A protein surface that mixes small hydrophobic side chains with exposed backbone and charges of both signs poses an awkward chemical problem. A binder has to cover the nonpolar parts while finding partners for the polar groups it takes away from water. Here that surface was a patch of helices and loops on 2-dehydro-3-deoxy-6-phosphogalactonate aldolase from Pseudomonadota, and the binder was a nanobody. All structures and effects described here came from a structural model and remain unverified predictions.

The target sequence: MKPELAARWRDALATLPLVAILRGLRPSEALAVGEMLVEAGFKVLEVPLNSPEPFESIRILAESLGKRAIVGAGTVLKVADVDTLASVGGEICISPNANPDVIRRAKSLGLISFPAFFTATEAFSAVDAGADALKLFPAELAGPKGLKALKAVLPKAMPVFPVGGVEPGNMTEYLEVGAAGFGIGSSVYKPGDTPEIVYGKAKAFTDAWAALANQSAIR

The starting nanobody: QVQLQESGGGLVAAGGSLRLSCAASGNIFSLGVMGWYRQAPGKERELVASILFTGITYYADSVKGRFTISRDNAKNTVYLAMASLKPEDTAVYYCAADEGWSLDLARLKGGNYDYWGQGTQVTVSS

Structure prediction before any mutation:
Amino acid sequence: MKPELAARWRDALATLPLVAILRGLRPSEALAVGEMLVEAGFKVLEVPLNSPEPFESIRILAESLGKRAIVGAGTVLKVADVDTLASVGGEICISPNANPDVIRRAKSLGLISFPAFFTATEAFSAVDAGADALKLFPAELAGPKGLKALKAVLPKAMPVFPVGGVEPGNMTEYLEVGAAGFGIGSSVYKPGDTPEIVYGKAKAFTDAWAALANQSAIR
Amino acid sequence: QVQLQESGGGLVAAGGSLRLSCAASGNIFSLGVMGWYRQAPGKERELVASILFTGITYYADSVKGRFTISRDNAKNTVYLAMASLKPEDTAVYYCAADEGWSLDLARLKGGNYDYWGQGTQVTVSS
């Protein structure tokens, strides 16, 4: 990972470790939707490659918002797509699986590598390949208990992000068992949402996160 | 290996203030929680204050409103600003930290931390 990207990644993890998953995003709406997410406080934007013209949307977001957010692709299954992602200014490579070749290629290009796992074998394979963070996917099948059990054997320094079924109201139960952040899909963006609807959904998450940041024995 | 170095202890009159610092060094990338414990003579070690990498804090009831914990993630350094000090605050203060990205709120309220400093004496005179 390039030093300046590493600093921005550490800031995102410390400030608002939420990934907006923009499945179905079209290029014509990319800037307006992305702007609303950044205005709400989101620092990481993912365009899944099973979206319409996904690399065009990534290029638009990276050019316009790349100084304020980390922009990249999800559903990255092929090594060649990692090269295309880098060529359009993508900085984070996110996958629903743990393919060591995709992970190693993302790392060789200086990108953040963020593969998914559901079993310990997949997680350790991803760690060995050089993953920077892991998605627990689908989180609603594992639950907070599943996350706790898996984290008992995973390296403490490896951030784990539950993805699937995350709402503003259920983040606390995952955080209590060691989630580092969350990937958020339809709860923040669905095809057809207006920028104003996206802002409202995003703000519900950032307000919920801010409330957790204010929780203390005094505050 | 991670090493924790405390500084800022000493002798102070009741009602006074002190600022403790703890710098982490060694081959670390991130400490998910850092905090301060204290141990008075004849007593068990107790958690005073802790702070997550994200800035979320915890304070023991006995120090709420008087002590403030903060951290500088770039320097891997944690601070404890102690104000309105009482003789009961007299103790050895230990810096403690745990590696990882844990947002487990239970760890914020104490736990089995991986790394400990050697301690710094704080003495509050009547």
């Amino acid at each position: 990972m390039k030093p300046e990207l590493a600093a921005r990644w550490r800031d995102a993890l410390a400030t608002l470790p939420l990934v907006a998953i923009l499945r179905g995003l079209r290029p014509s709406e990319a800037l307006a939707v992305g702007e609303m997410l950044v205005e709400a406080g989101f620092k990481v934007l993912e365009v899944p490659l099973n979206s319409p013209e996904p690399f065009e949307s990534i290029r638009i977001l990276a050019e316009s918002l790349g100084k304020r957010a980390i922009v990249g692709a999800g559903t990255v299954l092929k090594v060649a797509d990692v090269d295309t992602l880098a060529s359009v200014g993508g900085e984070i490579c996110i996958s629903p699986n743990a393919n060591p070749d995709v992970i190693r290629r993302a790392k060789s290009l200086g990108l953040i590598s963020f593969p998914a796992f559901f079993t310990a074998t997949e997680a350790f394979s991803a760690v060995d390949a050089g993953a920077d963070a892991l998605k627990l996917f689908p989180a609603e099948l594992a639950g907070p208990k599943g996350l706790k059990a898996l984290k008992a054997v995973l390296p403490k320094a490896m951030p784990v992000f539950p993805v699937g079924g995350v709402e503003p109201g259920n983040m606390t139960e995952y955080l209590e068992v060691g989630a580092a952040g969350f990937g958020i899909g339809s709860s923040v963006y669905k095809p057809g949402d207006t920028p104003e609807i996206v802002y409202g959904k995003a703000k519900a998450f950032t307000d919920a996160w801010a409330a957790l940041a204010n929780q203390s024995a005094i505050r | 290996q991670v090493q924790l170095q405390e500084s800022g202890g000493g002798l102070v009159a009741a009602g006074g203030s002190l600022r403790l610092s703890c710098a982490a060094s060694g081959n670390i990338f991130s400490l998910g929680v850092m905090g301060w414990y204290r141990q008075a003579p004849g007593k068990e070690r107790e958690l005073v204050a802790s702070i997550l990498f994200t800035g979320i804090t915890y304070y023991a009831d006995s120090v709420k409103g008087r002590f403030t914990i903060s951290r500088d993630n770039a320097k891997n350094t944690v601070y404890l600003a102690m104000a309105s000090l009482k003789p009961e605050d007299t103790a050895v203060y230990y810096c403690a930290a745990d590696e990882g990205w844990s947002l487990d709120l239970a760890r914020l309220k104490g736990g089995n931390y991986d790394y400990w400093g050697q301690g710094t004496q704080v003495t509050v005179s009547s």

Numbering ran sequentially along each chain, not by an antibody scheme. Each mutant was made from, and compared with, the best design so far, called the baseline.

The first mutant swapped D to R at position 104 in CDR3, where the aspartate's backbone hydrogen-bonded to that of target L175. The change was predicted to hurt binding badly. No reliable pose emerged, and since arginine could make the same backbone bond, the old contact did not explain the loss.

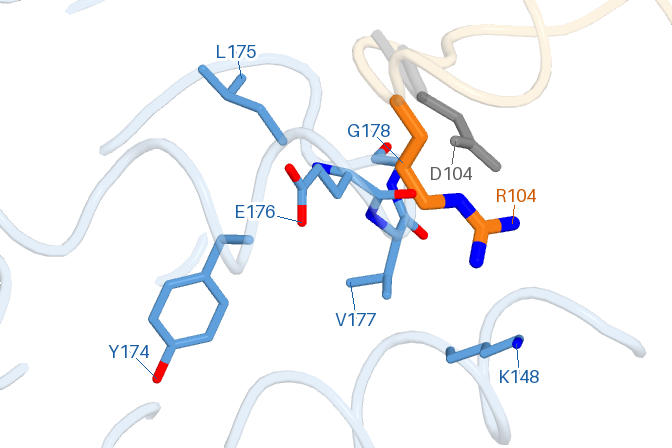
D to R at position 104, overlaid on the baseline pose, with the old side chain gray, the new one orange and target residues, including L175 and E176, blue. The close-ups each come from a single predicted structure, whose polar contacts are dashed; only those that persist from model to model count as bonds in the text.

G to W at position 100 replaced a CDR3 glycine that grazed target K156 and A157. In the model, this appeared highly detrimental to binding. The binder's placement became uncertain, perhaps because the loop needed glycine's flexibility or had no room for an indole.

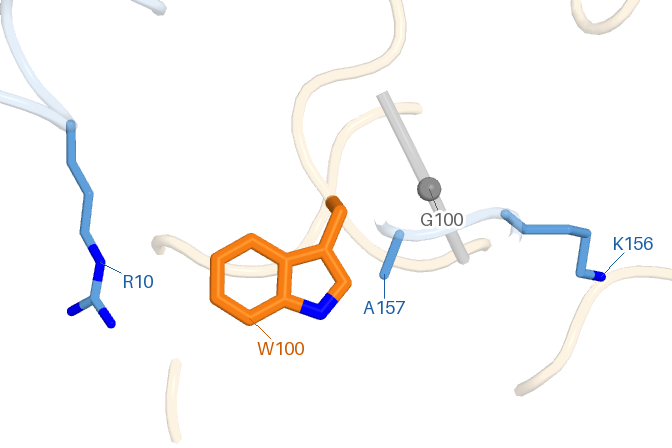
G to W at position 100, with target R10, K156 and A157.

Two CDR2 swaps came together, T to L at position 54 and T to L at position 57. Binder T54 rested on target A14, while T57 brushed target Q215, S216 and A217. Introduced into the baseline, the pair produced a large predicted loss in binding. No dependable complex was found. The bulkier leucines may have crowded the interface, though neither could be blamed individually.

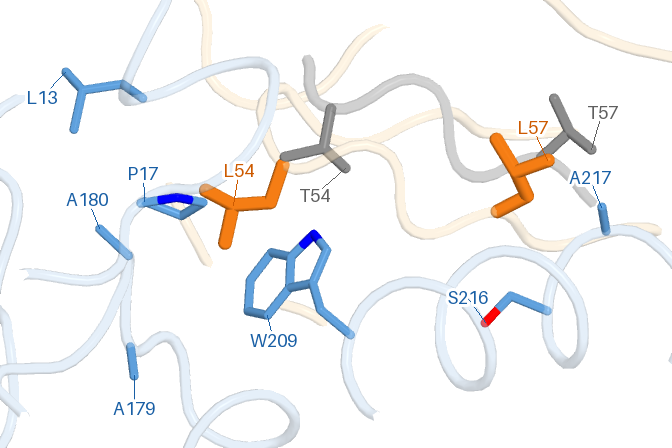
T to L at positions 54 and 57, with target residues including L13, P17, W209 and A217.

The next mutant combined S to N at position 102 with L to Y at position 103. In CDR3, the serine lightly touched target G178, and the leucine lay against target L175, A180 and W209. With both swaps, engagement was expected to be severely impaired. The pose was unresolved, plausibly because a larger, more polar tyrosine fitted that hydrophobic patch poorly, although the asparagine may have contributed.

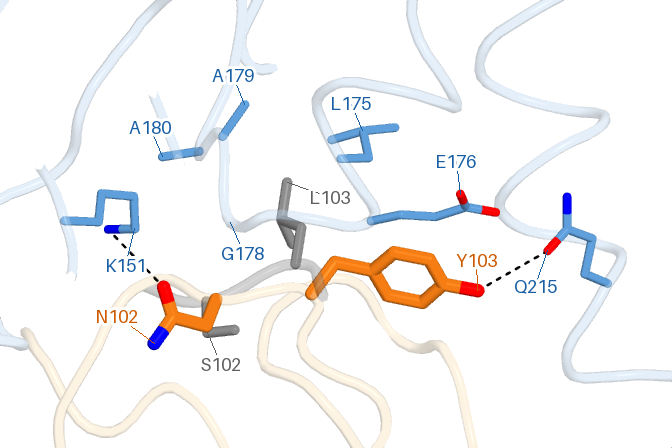
S to N at position 102 and L to Y at position 103, with target residues including L175, G178 and A180.

D to F at position 98 replaced a CDR3 aspartate that formed a salt bridge with target K156. Once this swap was made, the binder was predicted to grip more loosely than the baseline. New contacts could not be assigned, but a phenyl ring has no charge to offer a lysine, so the missing bridge was a likely cause.

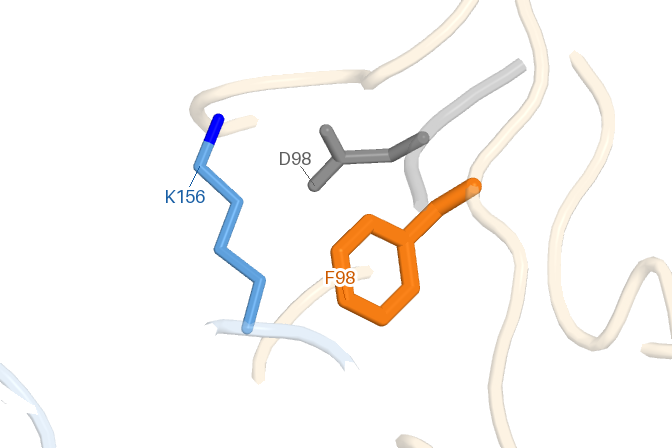
D to F at position 98, with target K156.

D to A at position 98 put a small side chain in place of the same partner of target K156. Modelled recognition was poorer than in the baseline, again without a trustworthy pose. That large and small replacements both lost ground suggested that the carboxylate mattered more than size.

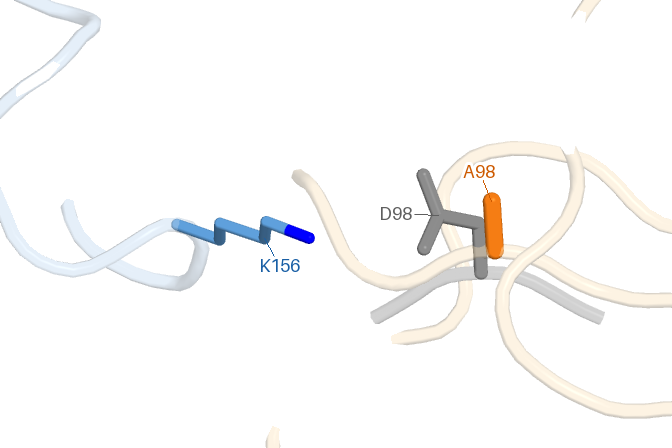
D to A at position 98, with target K156.

S to D at position 30, in CDR1, was paired with L to A at position 105, in CDR3. The serine had no consistent contact, whereas the leucine leaned on target E176. The change was predicted to hurt binding greatly. The model settled on no clear arrangement, and either lost packing or the added charge could have been responsible.

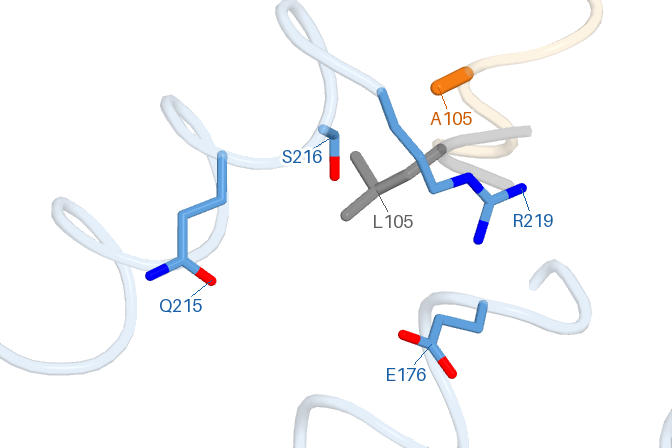
L to A at position 105, with target E176, Q215, S216 and R219.

F to Y at position 53 added a hydroxyl to a CDR2 ring that sat on target L13 and A14. This appeared beneficial to predicted binding, and the mutant became the baseline. Tyrosine kept both contacts, while binder W101 stopped packing against target A157. A hydroxyl may suit a partly exposed ring, but the contacts gave no clear reason for the gain.

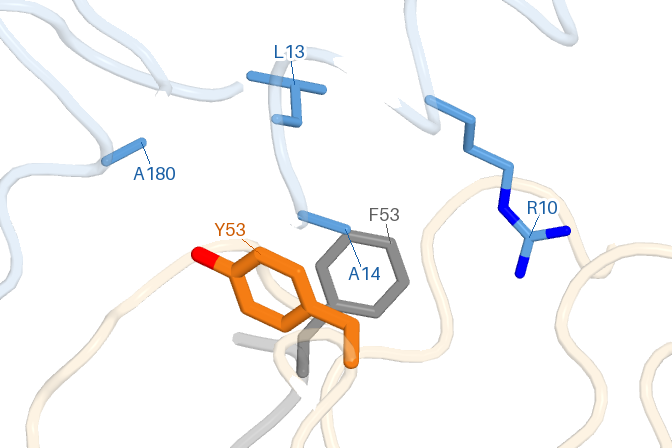
F to Y at position 53, with target R10, L13, A14 and A180.

T to I at position 57 then came with D to R at position 104. In this baseline the threonine had no stable contact, and the aspartate only skimmed target L175 and E176. Together the swaps produced a computed gain in binding, and both were carried forward. Binder I57 made no steady contact, but R104 hydrogen-bonded to the backbone of target E176 and lay against target I218 and R219. Binder L31 and N73 gained hydrogen bonds to target R10, and binder L105 a backbone bond to target I218, while binder L103 lost its packing on target L175. Arginine's reach may have helped, yet the same swap alone had fared badly in the starting design, so any benefit apparently depended on Y53, I57 or both.

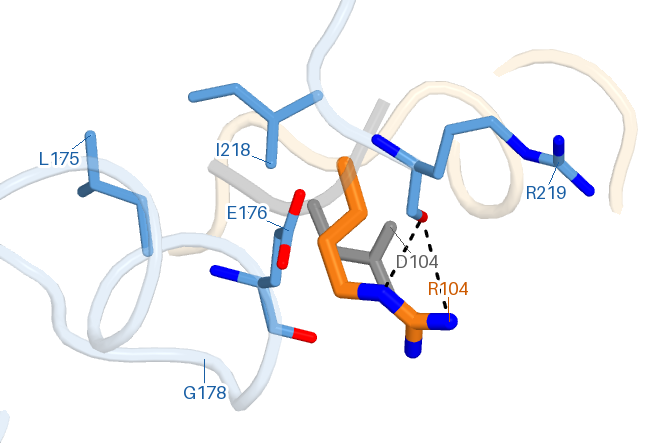
D to R at position 104, with target L175, E176, G178, I218 and R219.

Y to F at position 53 was combined with L to R at position 105. The tyrosine covered target L13 and A14, and the leucine shared a backbone hydrogen bond with target I218. With these swaps, engagement was expected to be impaired. The pose shifted, putting binder F53 on target R10 and L13, and binder R105 near target K156. Repulsion between the latter two may have added to the cost of undoing the tyrosine swap.

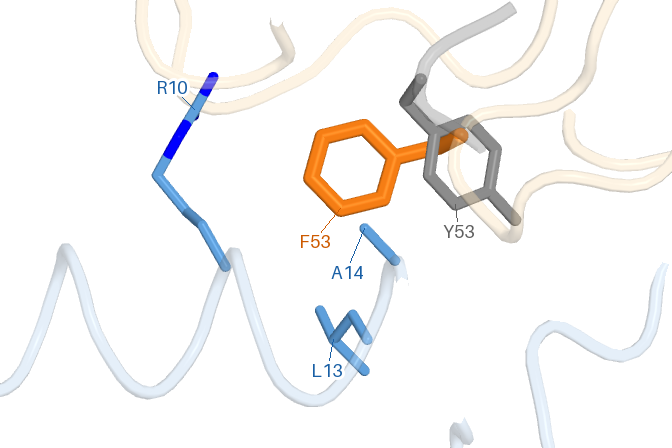
Y to F at position 53, with target R10, L13 and A14.

F to S at position 29 replaced a CDR1 residue that nestled against target A6, W9 and R10 and made a backbone hydrogen bond to R10. The binder was then predicted to grip far more loosely than the baseline. It could not be placed reliably, probably because serine was too small and polar to replace the ring's packing.

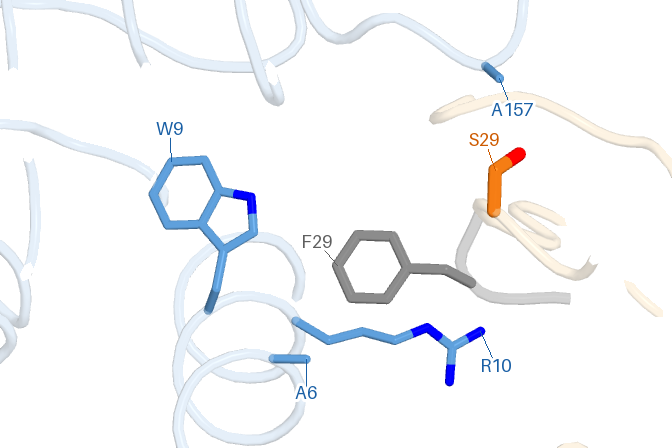
F to S at position 29, overlaid on the baseline pose, with target A6, W9, R10 and A157.

D to Y at position 98 and L to E at position 105 altered, respectively, a salt-bridge partner of target K156 and a backbone partner of target I218. Modelled recognition was much poorer than in the baseline. In a shifted pose, binder Y98 lay against target K156 without a salt bridge, E105 had no lasting contact, and F29 left target A6 and W9. Losing the carboxylate at position 98 again seemed costly, though the glutamate may have shared the blame.

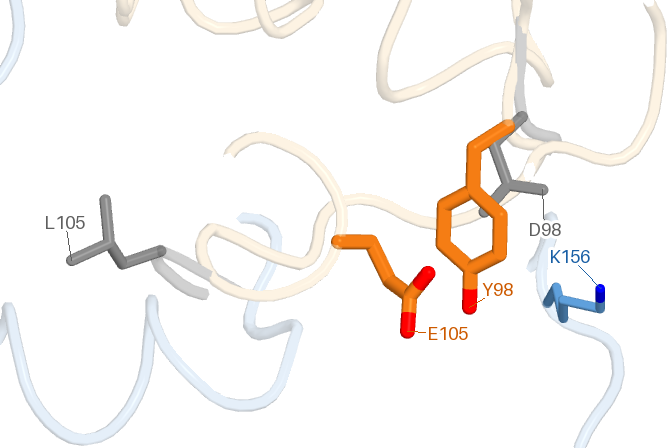
D to Y at position 98 and L to E at position 105, with target K156 and the baseline binder laid onto the new pose.

T to N at position 54 changed the CDR2 residue resting on target A14. The swap was predicted to hurt binding severely, and no convincing pose remained. Leucine here had also been part of a losing mutant, so threonine's compact, beta-branched shape may have been what fitted.

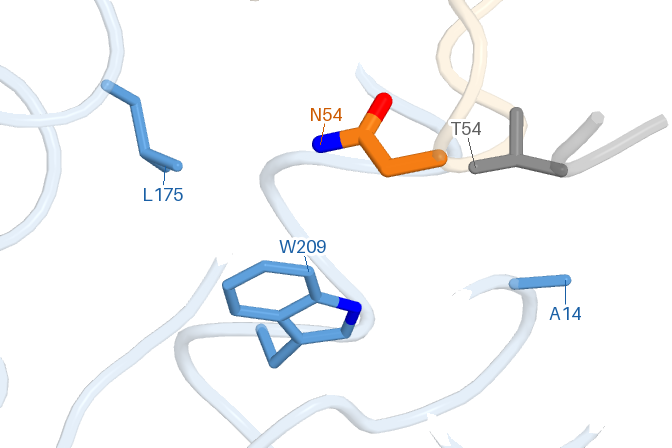
T to N at position 54, with target A14, L175 and W209.

D to E at position 114 lengthened the other CDR3 acid that formed a salt bridge with target K156. In the model, this appeared strongly detrimental to binding. The complex was left undefined. Since the charge was unchanged, the extra methylene may have been hard to accommodate in this version of the loop.

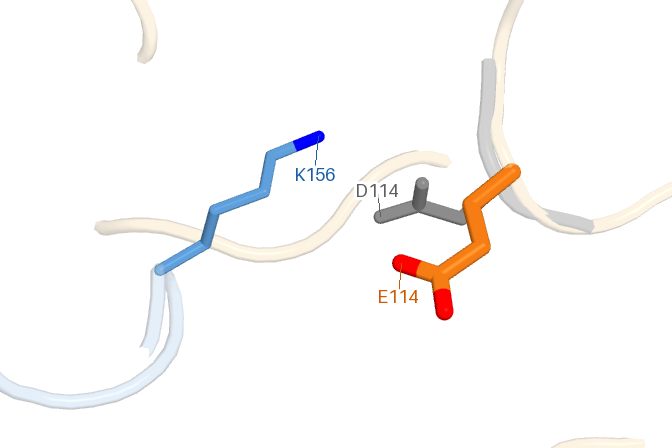
D to E at position 114, overlaid on the baseline pose, with target K156.

A to L at position 106 was then made together with D to E at position 114. The CDR3 alanine had only glancing contact with target R219, and the aspartate paired with target K156. Introduced into the baseline, the swaps produced a predicted gain in binding, and both were kept. Binder E114 retained the salt bridge and also packed against the lysine, while L106 had no steady contact. The pose shifted: binder T54, I56 and A74 gained packing on target P17, W209 and R10, respectively, and binder F29 lost its packing on target A6 and W9 and its bond to R10. Only L106 separated this mutant from the previous one, so it may have reshaped the loop to suit glutamate, but it was never tried alone.

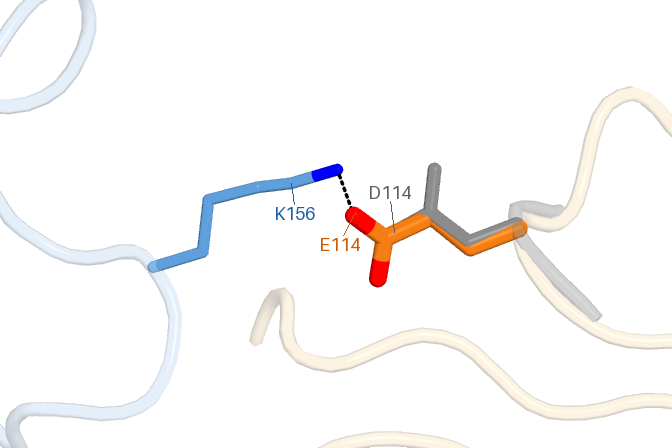
D to E at position 114, with target K156 and the baseline binder laid onto the new pose.

S to D at position 102 accompanied R to F at position 104. The serine now sat against target V177, and the arginine just reached target E176. With both swaps, engagement was expected to be greatly impaired. No credible pose resulted. Adding an acid and removing a base near target E176 may have been electrostatically unfavorable, but the two effects were not separated.

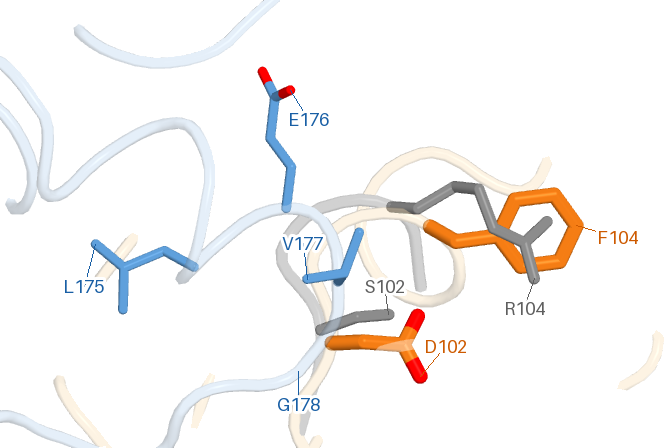
S to D at position 102 and R to F at position 104, with target L175, E176, V177 and G178.

The best design overall carried F to Y at position 53, T to I at position 57, D to R at position 104, A to L at position 106 and D to E at position 114. It was predicted to bind far better than the start, with a confidently modelled interface.

Its sequence: QVQLQESGGGLVAAGGSLRLSCAASGNIFSLGVMGWYRQAPGKERELVASILYTGIIYYADSVKGRFTISRDNAKNTVYLAMASLKPEDTAVYYCAADEGWSLRLLRLKGGNYEYWGQGTQVTVSS

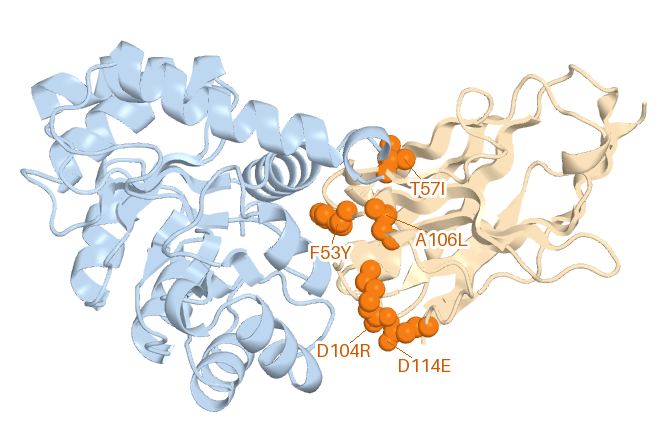
The whole final complex, with the target pale blue, the binder pale orange and the side chains that differ from the start as orange spheres.

The predictions favored a binder that met target K156 with two acids, D98 and E114, and target E176 with a base, R107. In CDR2 they favored tyrosine at position 53 on target L13, a compact threonine at 54 on target P17, and an aliphatic I56 against target W209, L212 and A213. In CDR3, the large aromatic W101 covered target P159 and A180 and hydrogen-bonded to the target backbone, the small S102 fitted against target V177, and the aliphatic L103 lay along target L175 and E176.

The predictions disfavored removing the acid at position 98, putting tryptophan in place of G100, enlarging T54, or shrinking F29 while its ring was engaged. Every mutant altering S102, L103 or L105 also lost ground, though each carried two swaps. Arginine at 104 and glutamate at 114 were favored only in combination with other swaps, so each had to be judged with the rest of the binder in view.